# Substitutions in a nanobody against a nucleotidyltransferase domain-containing protein

The target is a nucleotidyltransferase domain-containing protein from Alphaproteobacteria.

Target sequence: MRRHDAIAALKGQSDAMRALGATGLYLFGSTVRDGASGSSDLDVFVDYDVHSSFSLIELVEIKQLLELRLGVQVDLTTRDSLDPLLRDRIEAWAERIF

Starting nanobody, numbered sequentially along the chain: DVQLQESGGGSVQAGGSLTLSCTASGLDVKLYVMGWYRQAPGKERELIATITYKLNALYKDSVQGRFIITRDNTGDNTKSTVTLQMNRLKPEDTAVYYCNTINVRTLRNTWGQGTRVTVSS

The two are predicted to dock like this:
């Protein structure tokens, strides 16, 4: 899936992701290597309200929503879980979906 | 260790209905999302429906409105049963259906043995 098409598809799911508790979504990473493997086609990270009941359940729900609707594998994480050595670079280049 | 016991399936004519059932045991129900995948001949296994312990369900568009997933967490939080009611079945729904659990902490999957569904025209 091309980056531009991924951005459009992710934006189409914004309301559903907010309903699951996301307060922001960012597309990052573009190099998923897989000889024959079906590794993730999209890398995204999500923001959420730390004072809410958002949990690992909601994170998995968002991942599965995106996989169901986009038909690709999604690697979903949170901003806090980004590799600290790469976080500033990832945040600088990430595409904000909402 | 999570153990899955599947039942249901079989052959029906197009337009018919089938119910699949899956009981997961040996788990803390709050840590697992349950669902169904299917694999049609010559195709990759695909996720079709999921349900959390809070009973929030998500569906692939091609089954939305025809399939209904439900989940019963009765007992002492160590067992959970999901049911997939499949209505208005089409020949395209012919596949092996797999019950699945995913641990939300580890992202590890557990798979059922697979249940064959055949829909004839």
């Amino acid at each position: 899936m091309r980056r531009h098409d991924a951005i459009a598809a992710l934006k189409g799911q914004s309301d559903a992701m907010r309903a699951l508790g996301a307060t922001g979504l960012y597309l990052f990473g573009s190099t998923v290597r897989d000889g024959a493997s079906g590794s993730s086609d999209l890398d995204v990270f999500v923001d959420y309200d730390v004072h809410s009941s958002f949990s690992l359940i909601e994170l998995v729900e968002i991942k599965q929503l995106l996989e169901l609707r986009l038909g690709v594998q999604v690697d979903l994480t949170t901003r806090d879980s980004l590799d600290p050595l790469l976080r500033d670079r990832i945040e600088a280049w990430a595409e904000r979906i909402f | 260790d999570v153990q899955l016991q599947e039942s249901g399936g079989g052959s029906v004519q197009a337009g018919g209905s089938l119910t699949l059932s899956c009981t997961a045991s040996g788990l803390d129900v709050k840590l697992y999302v349950m669902g169904w995948y299917r694999q049609a001949p010559g195709k990759e296994r695909e996720l079709i429906a999921t349900i959390t312990y809070k009973l929030n369900a998500l569906y692939k568009d091609s089954v939305q409105g025809r399939f209904i997933i439900t989940r019963d967490n009765t007992g002492d939080n160590t067992k959970s049963t999901v049911t997939l009611q499949m209505n208005r079945l089409k020949p395209e729904d012919t596949a092996v259906y797999y019950c699945n659990t995913i641990n939300v902490r580890t992202l590890r999957n557990t798979w059922g043995q697979g249940t064959r569904v055949t829909v004839s025209s």

All structures and binding effects described here are computed, so however reasonable they look, they remain predictions without measurement behind them.

## 1. V104F

V104F, in the nanobody's CDR3, is predicted to impair binding severely. In the parent sequence, Val104 rests against a hydrophobic patch formed by Leu56, Ile57 and Val60 on a target helix. With phenylalanine, the nanobody can no longer be placed reliably on the target. The ring is hydrophobic too, so the likely problem is its size or shape. Val104 stays.

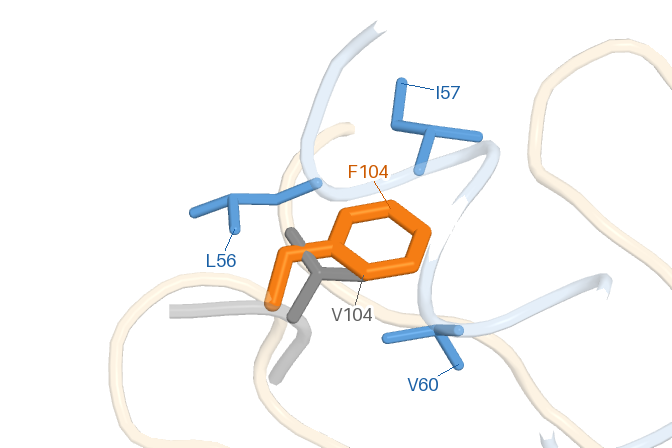
V104F beside target Leu56, Ile57 and Val60, with the old side chain in gray, the new one in orange and the target residues in blue. The close-ups each come from a single predicted structure, whose polar contacts are dashed; only those that persist from model to model count as bonds in the text.

## 2. L58V, Y59S and V104I

The variant combining L58V, Y59S and V104I scores far below the parent sequence. In CDR2, Leu58 normally lies against target Leu65 and Leu68, while Tyr59 only grazes target Leu68 and Arg69. Both become smaller as the side chain at 104 grows. No dependable model of the complex results, and the loss cannot be divided among the three substitutions.

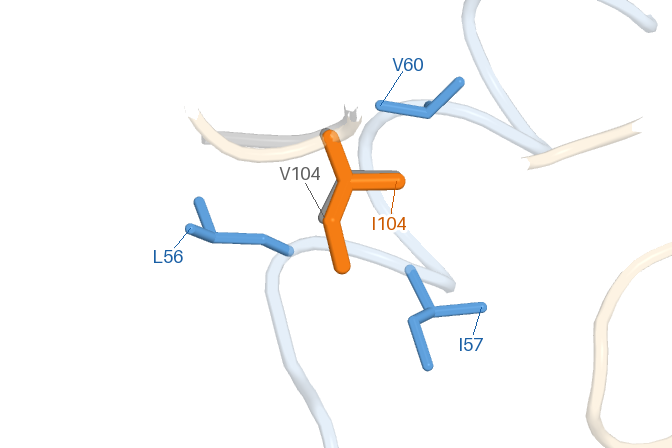
V104I with target Leu56, Ile57 and Val60.

## 3. L31D, N56T and R105Y

With L31D, N56T and R105Y, one in each CDR, predicted affinity decreases. Of the original residues, Leu31 makes no consistent contact, Asn56 brushes target Glu61, and Arg105 leans on target Leu56. The variant's binding geometry is uncertain. Adding an acid and removing an arginine may be unfavorable near a target helix bearing Glu58 and Glu61, but no single substitution can be blamed.

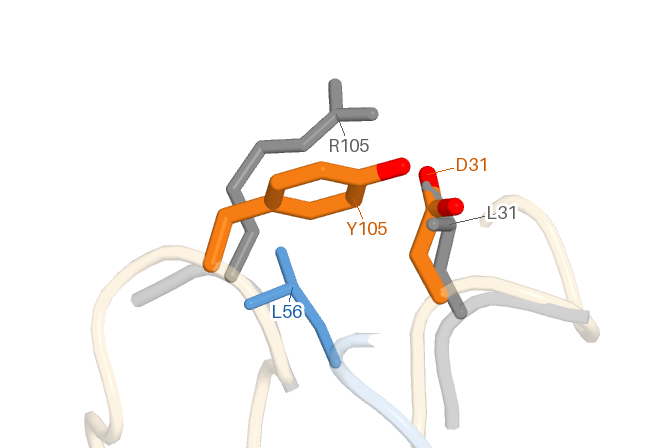
R105Y and L31D, shown with target Leu56.

## 4. T52K

T52K is predicted to destabilize the complex greatly. Thr52 of CDR2 sits against target Ile57 and Glu61, so a lysine might seem well placed for a salt bridge, yet no convincing bound arrangement emerges. The two surfaces probably approach too closely here to admit a long side chain, even one of complementary charge.

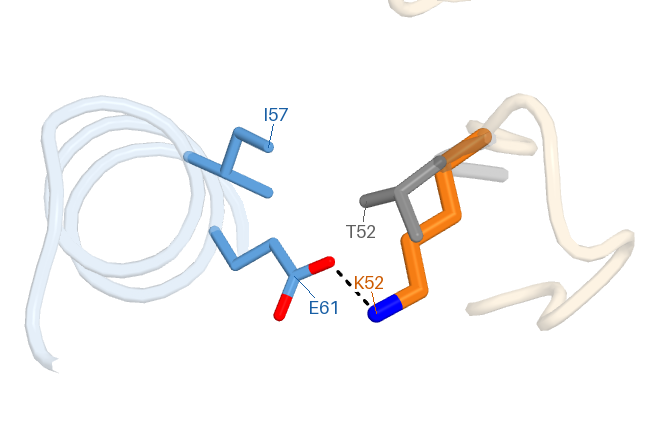
T52K next to target Ile57 and Glu61.

## 5. V104I

Carrying V104I alone, the nanobody is predicted to bind more weakly. Isoleucine adds just one carbon to the valine that meets target Leu56, Ile57 and Val60, and that is enough to leave the docking in doubt. The penalty is smaller than with phenylalanine, which suggests a snug site where the cost rises with bulk. It is also smaller than in variant 2, implying that L58V, Y59S or both added harm there.

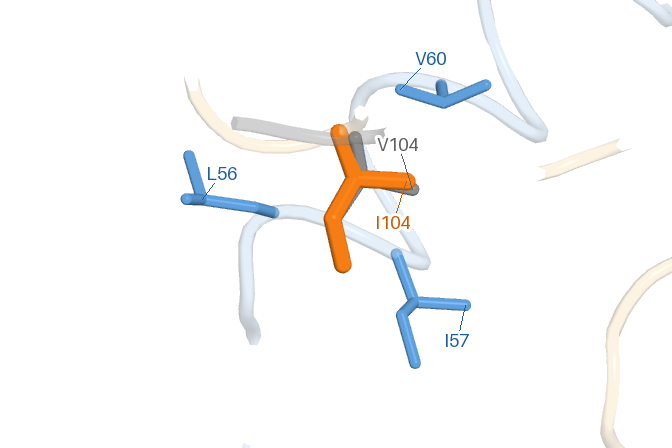
V104I against target Leu56, Ile57 and Val60.

## 6. T50E

Predicted affinity decreases sharply with T50E. The short Thr50 of CDR2 is tucked against target Gln64, whereas the glutamate variant has no well-defined position on the target. Glutamate can in principle accept a hydrogen bond from glutamine, but here it probably crowds the interface and partly buries a charge without compensation.

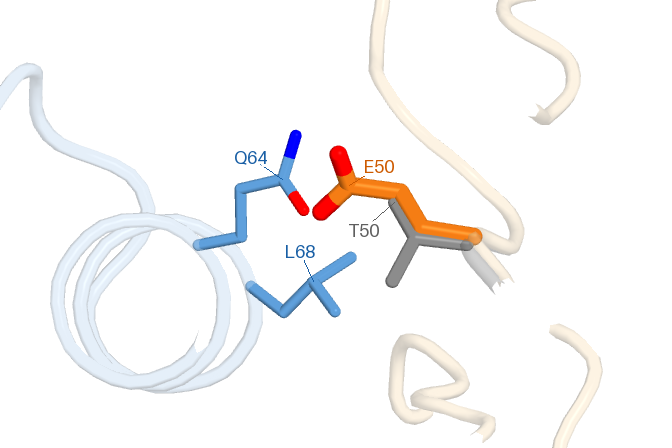
T50E with target Gln64 and Leu68, the variant superimposed on the pose of the parent sequence.

## 7. K54N

The K54N variant is predicted to bind much more weakly. Lys54 of CDR2 forms a salt bridge with target Glu58, which the shorter, neutral asparagine cannot reproduce. The variant yields no trustworthy complex to inspect, but the simplest reading is that this charge pair helps anchor the loop.

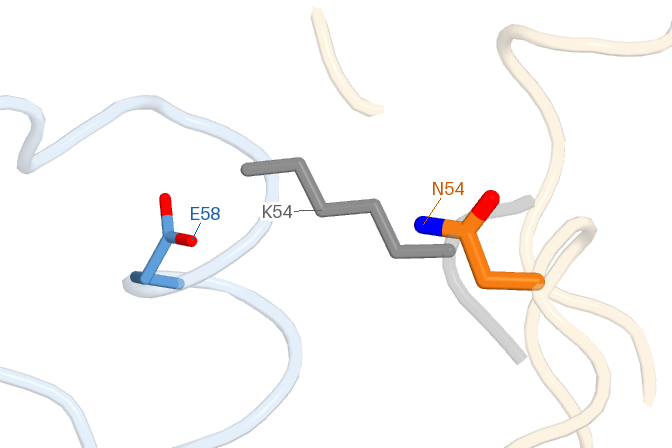
K54N and target Glu58.

## 8. L58K

L58K scores far below the parent sequence. The nanobody's Leu58 covers target Leu65 and Leu68, a second hydrophobic patch farther along the helix, and with lysine the binding mode becomes unclear. A charged, flexible side chain is presumably a poor replacement in a cluster of leucines.

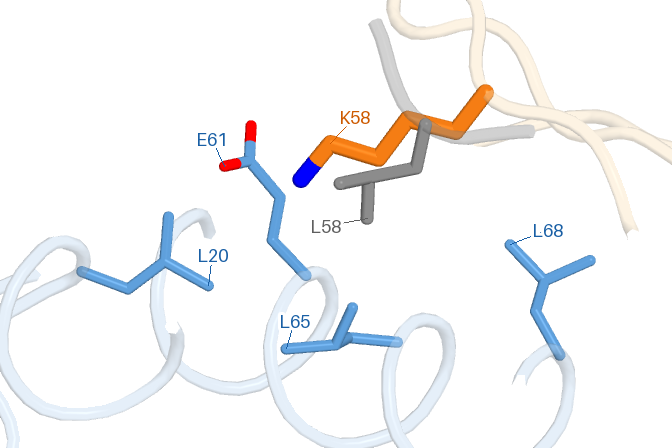
L58K among target Leu20, Glu61, Leu65 and Leu68.

## 9. T52K, Y59F and R105Y

Together, T52K, Y59F and R105Y are predicted to impair binding greatly. Y59F removes a hydroxyl at the edge of the interface, R105Y changes a partner of target Leu56, and lysine again replaces the threonine beside target Ile57 and Glu61. The new contacts cannot be read with confidence. Since T52K alone causes a large loss, this variant says little about the other two substitutions beyond their failure to rescue it.

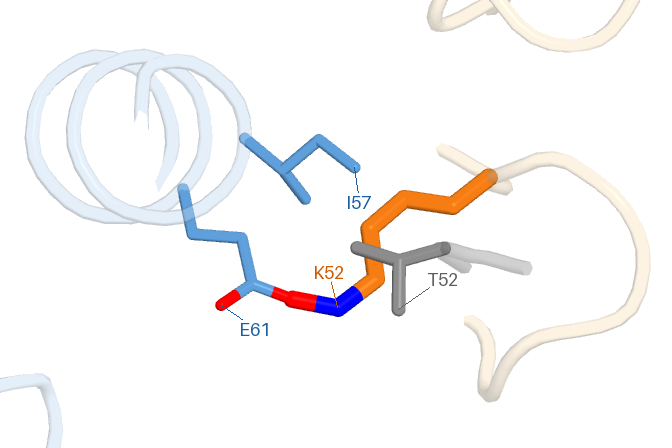
T52K with target Ile57 and Glu61.

## 10. K30R, Y53S and N56D

K30R, Y53S and N56D are jointly predicted to destabilize the complex. Arg30 skims target Ile57 just as Lys30 does, but Ser53 hardly reaches that residue, giving up the packing that Tyr53 provides. Asp56 presses against target Glu61, placing its negative charge near both that carboxylate and target Glu58. Lost packing and charge repulsion are both plausible causes. The starting nanobody remains the parent sequence.

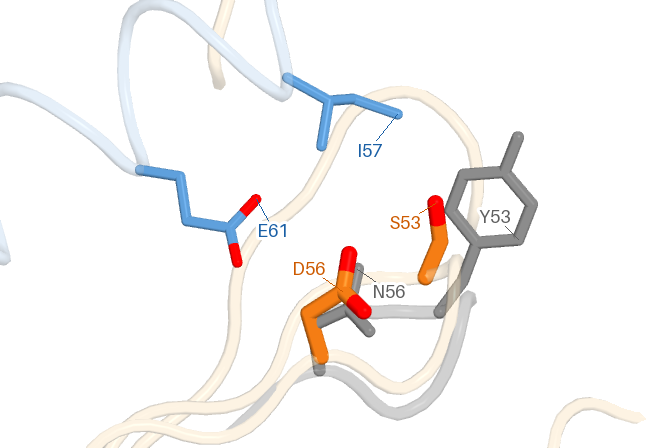
N56D and Y53S near target Ile57 and Glu61.

## 11. T50N

With T50N, the nanobody is predicted to bind more tightly. Where Thr50 simply rests on target Gln64, Asn50 hydrogen bonds to both Glu61 and Gln64. Nearby, the nanobody's Tyr37 gains a hydrogen bond to Gln64, and its Leu58 gains packing against Glu61 and Gln64. A compact, neutral amide can both donate and accept hydrogen bonds, which may explain why it suits this polar stretch when glutamate does not. T50N is carried forward.

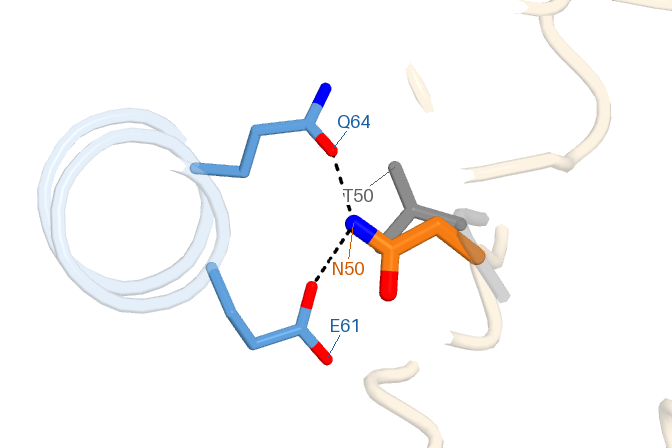
T50N with target Glu61 and Gln64.

## 12. T52S, N56T and I102L

Adding T52S, N56T and I102L gives a variant that scores far below the new parent sequence. Beforehand, Thr52 contacts target Ile57 and Glu61, Asn56 lightly touches target Leu20 and Glu61, and Ile102 of CDR3 lies against target Gln64. Afterward, no reliable arrangement is found. Each substitution looks mild, but each adds or removes a branch next to the backbone, which could alter packing or loop shape. Their effects cannot be separated, and the variant is dropped.

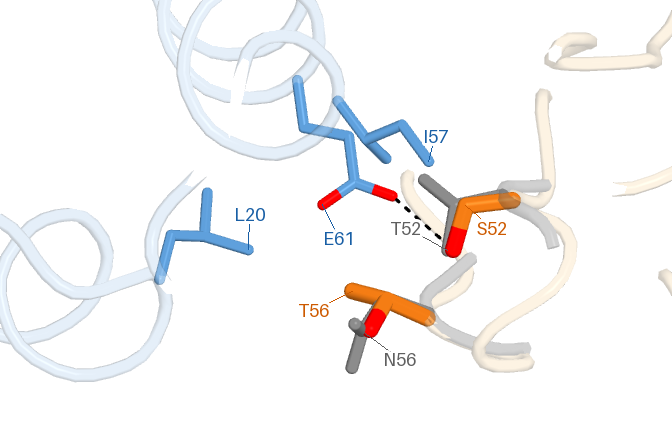
T52S and N56T beside target Leu20, Ile57 and Glu61.

## 13. L107Q

Predicted affinity increases with L107Q in CDR3. Leu107 makes only glancing contact with target Val60, and Gln107 makes similarly light contact with Val60 and Lys63. These contacts do not explain the gain, although a polar side chain may be more comfortable at the rim of the interface. L107Q joins T50N in the parent sequence.

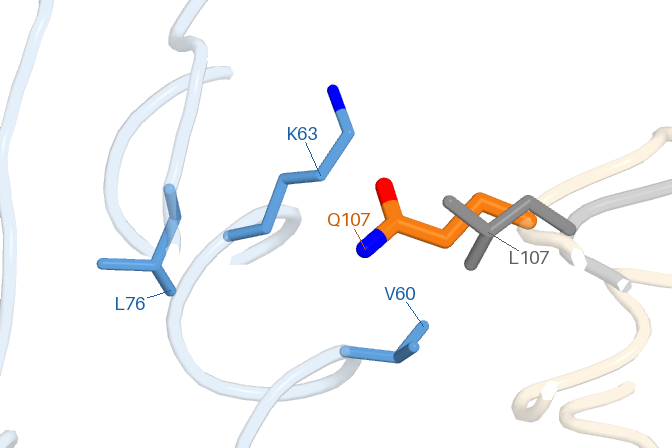
L107Q near target Val60, Lys63 and Leu76.

## 14. N56D, L58P and Y59L

The CDR2 substitutions N56D, L58P and Y59L are predicted to destabilize the complex severely. In the parent sequence, Leu58 lies across target Glu61, Gln64 and Leu65, and the backbone of Tyr59 hydrogen bonds to target Arg69. Proline could remove much of that packing and distort the adjoining backbone, while Asp56 again brings an acid toward target Glu61. These remain inferences, because the variant has no credible docked structure, and none of its substitutions is kept.

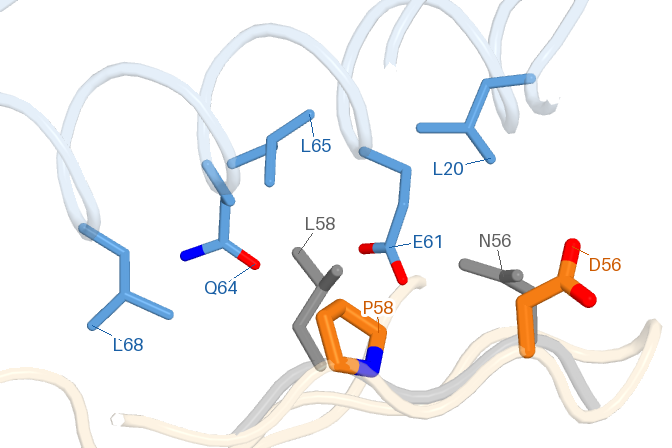
L58P and N56D with target Leu20, Glu61, Gln64, Leu65 and Leu68, the variant overlaid on the pose of the parent sequence.

## 15. V33T, N50T and T52S

The combination of V33T, N50T and T52S is predicted to improve binding. Position 50 returns to threonine, exchanging its two hydrogen bonds for packing against target Gln64. Ser52 gives up contact with target Ile57 but stays against Glu61 and now hydrogen bonds to it. In CDR1, Thr33 only brushes target Val60 and Gln64, whereas Val33 sits firmly against Val60.

The effects spread through the nanobody. Tyr53 regains packing against target Ile57, Asn56 settles against target Glu61, and Gln107 hydrogen bonds to the backbone of target Leu76. In exchange, Tyr37 and Leu58 lose their interactions with target Gln64, and Lys54 loses a hydrogen bond to the backbone of target Ser53.

Ser52 may take over from Asn50 as the partner of Glu61, but it cannot be credited alone, and T52S also appears in the much poorer variant 12 with different companions. All three substitutions are carried forward.

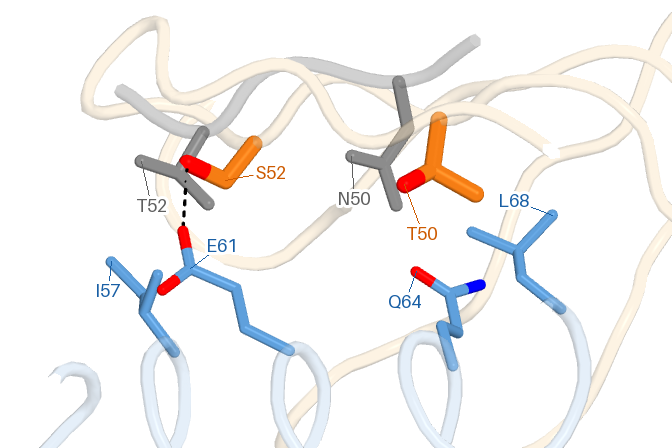
T52S and N50T with target Ile57, Glu61, Gln64 and Leu68.

## 16. T33H

T33H leaves predicted affinity essentially unchanged. His33 reaches much farther than threonine, packing against target Ile57, Val60 and Glu61 and hydrogen bonding to Gln64 and the backbone of Ile57. However, the nanobody's Tyr53 and Val104 both lose their packing against Ile57. The histidine appears to gain contacts at its neighbors' expense, and Thr33 is retained.

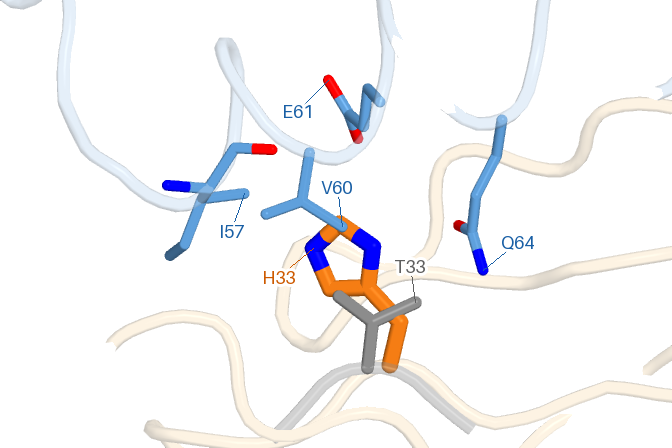
T33H among target Ile57, Val60, Glu61 and Gln64.

## The final design and what the predictions favor

The best design is variant 15, which scores far above the starting nanobody and has a confidently modelled interface. Because position 50 reverts, its net substitutions are V33T, T52S and L107Q.

Final sequence: DVQLQESGGGSVQAGGSLTLSCTASGLDVKLYTMGWYRQAPGKERELIATISYKLNALYKDSVQGRFIITRDNTGDNTKSTVTLQMNRLKPEDTAVYYCNTINVRTQRNTWGQGTRVTVSS

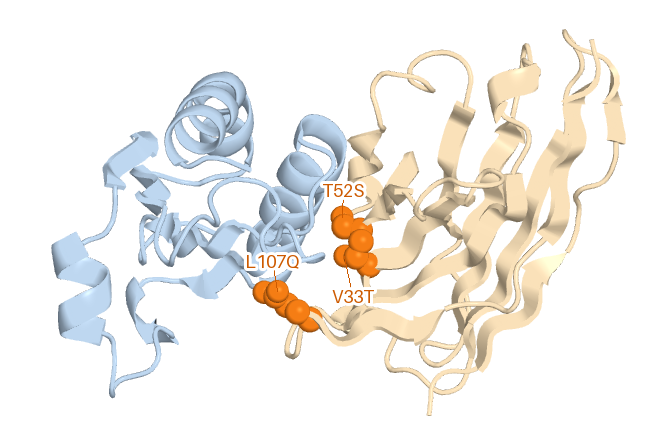
The whole final complex, with the target in pale blue, the nanobody in pale orange and the side chains that differ from the start as orange spheres.

The predictions favor a binder that follows the chemistry of the target helix from Leu56 to Arg69, where two hydrophobic patches flank a polar middle. On the first patch, formed by target Leu56, Ile57 and Val60, they favor a compact valine at nanobody position 104, accompanied by Tyr53, Ile102 and Arg105. On the second, they favor leucine at 58 against target Leu65, with framework Leu47 covering target Gln64 and Leu68.

Opposite target Glu61 and Gln64, the preference is for short, neutral, polar side chains. Thr50, Ser52 and Asn56 fill this role in the final design, and Asn50 does so alongside Thr52. Around the edges, the models favor lysine at 54 for target Glu58 and glutamine at 107, which can reach the backbone of target Leu76. Framework Asp61 pairs with target Arg69 in both the starting and final complexes, though no variant tests it.

The predictions argue against extra bulk at 104, long charged side chains at 50, 52 or 58, and loss of the positive charge at 54. Aspartate at 56 and proline at 58 also look unfavorable, although they appear only in combinations. Position 33 accepts histidine, but its added contacts bring no predicted gain when neighboring ones are lost.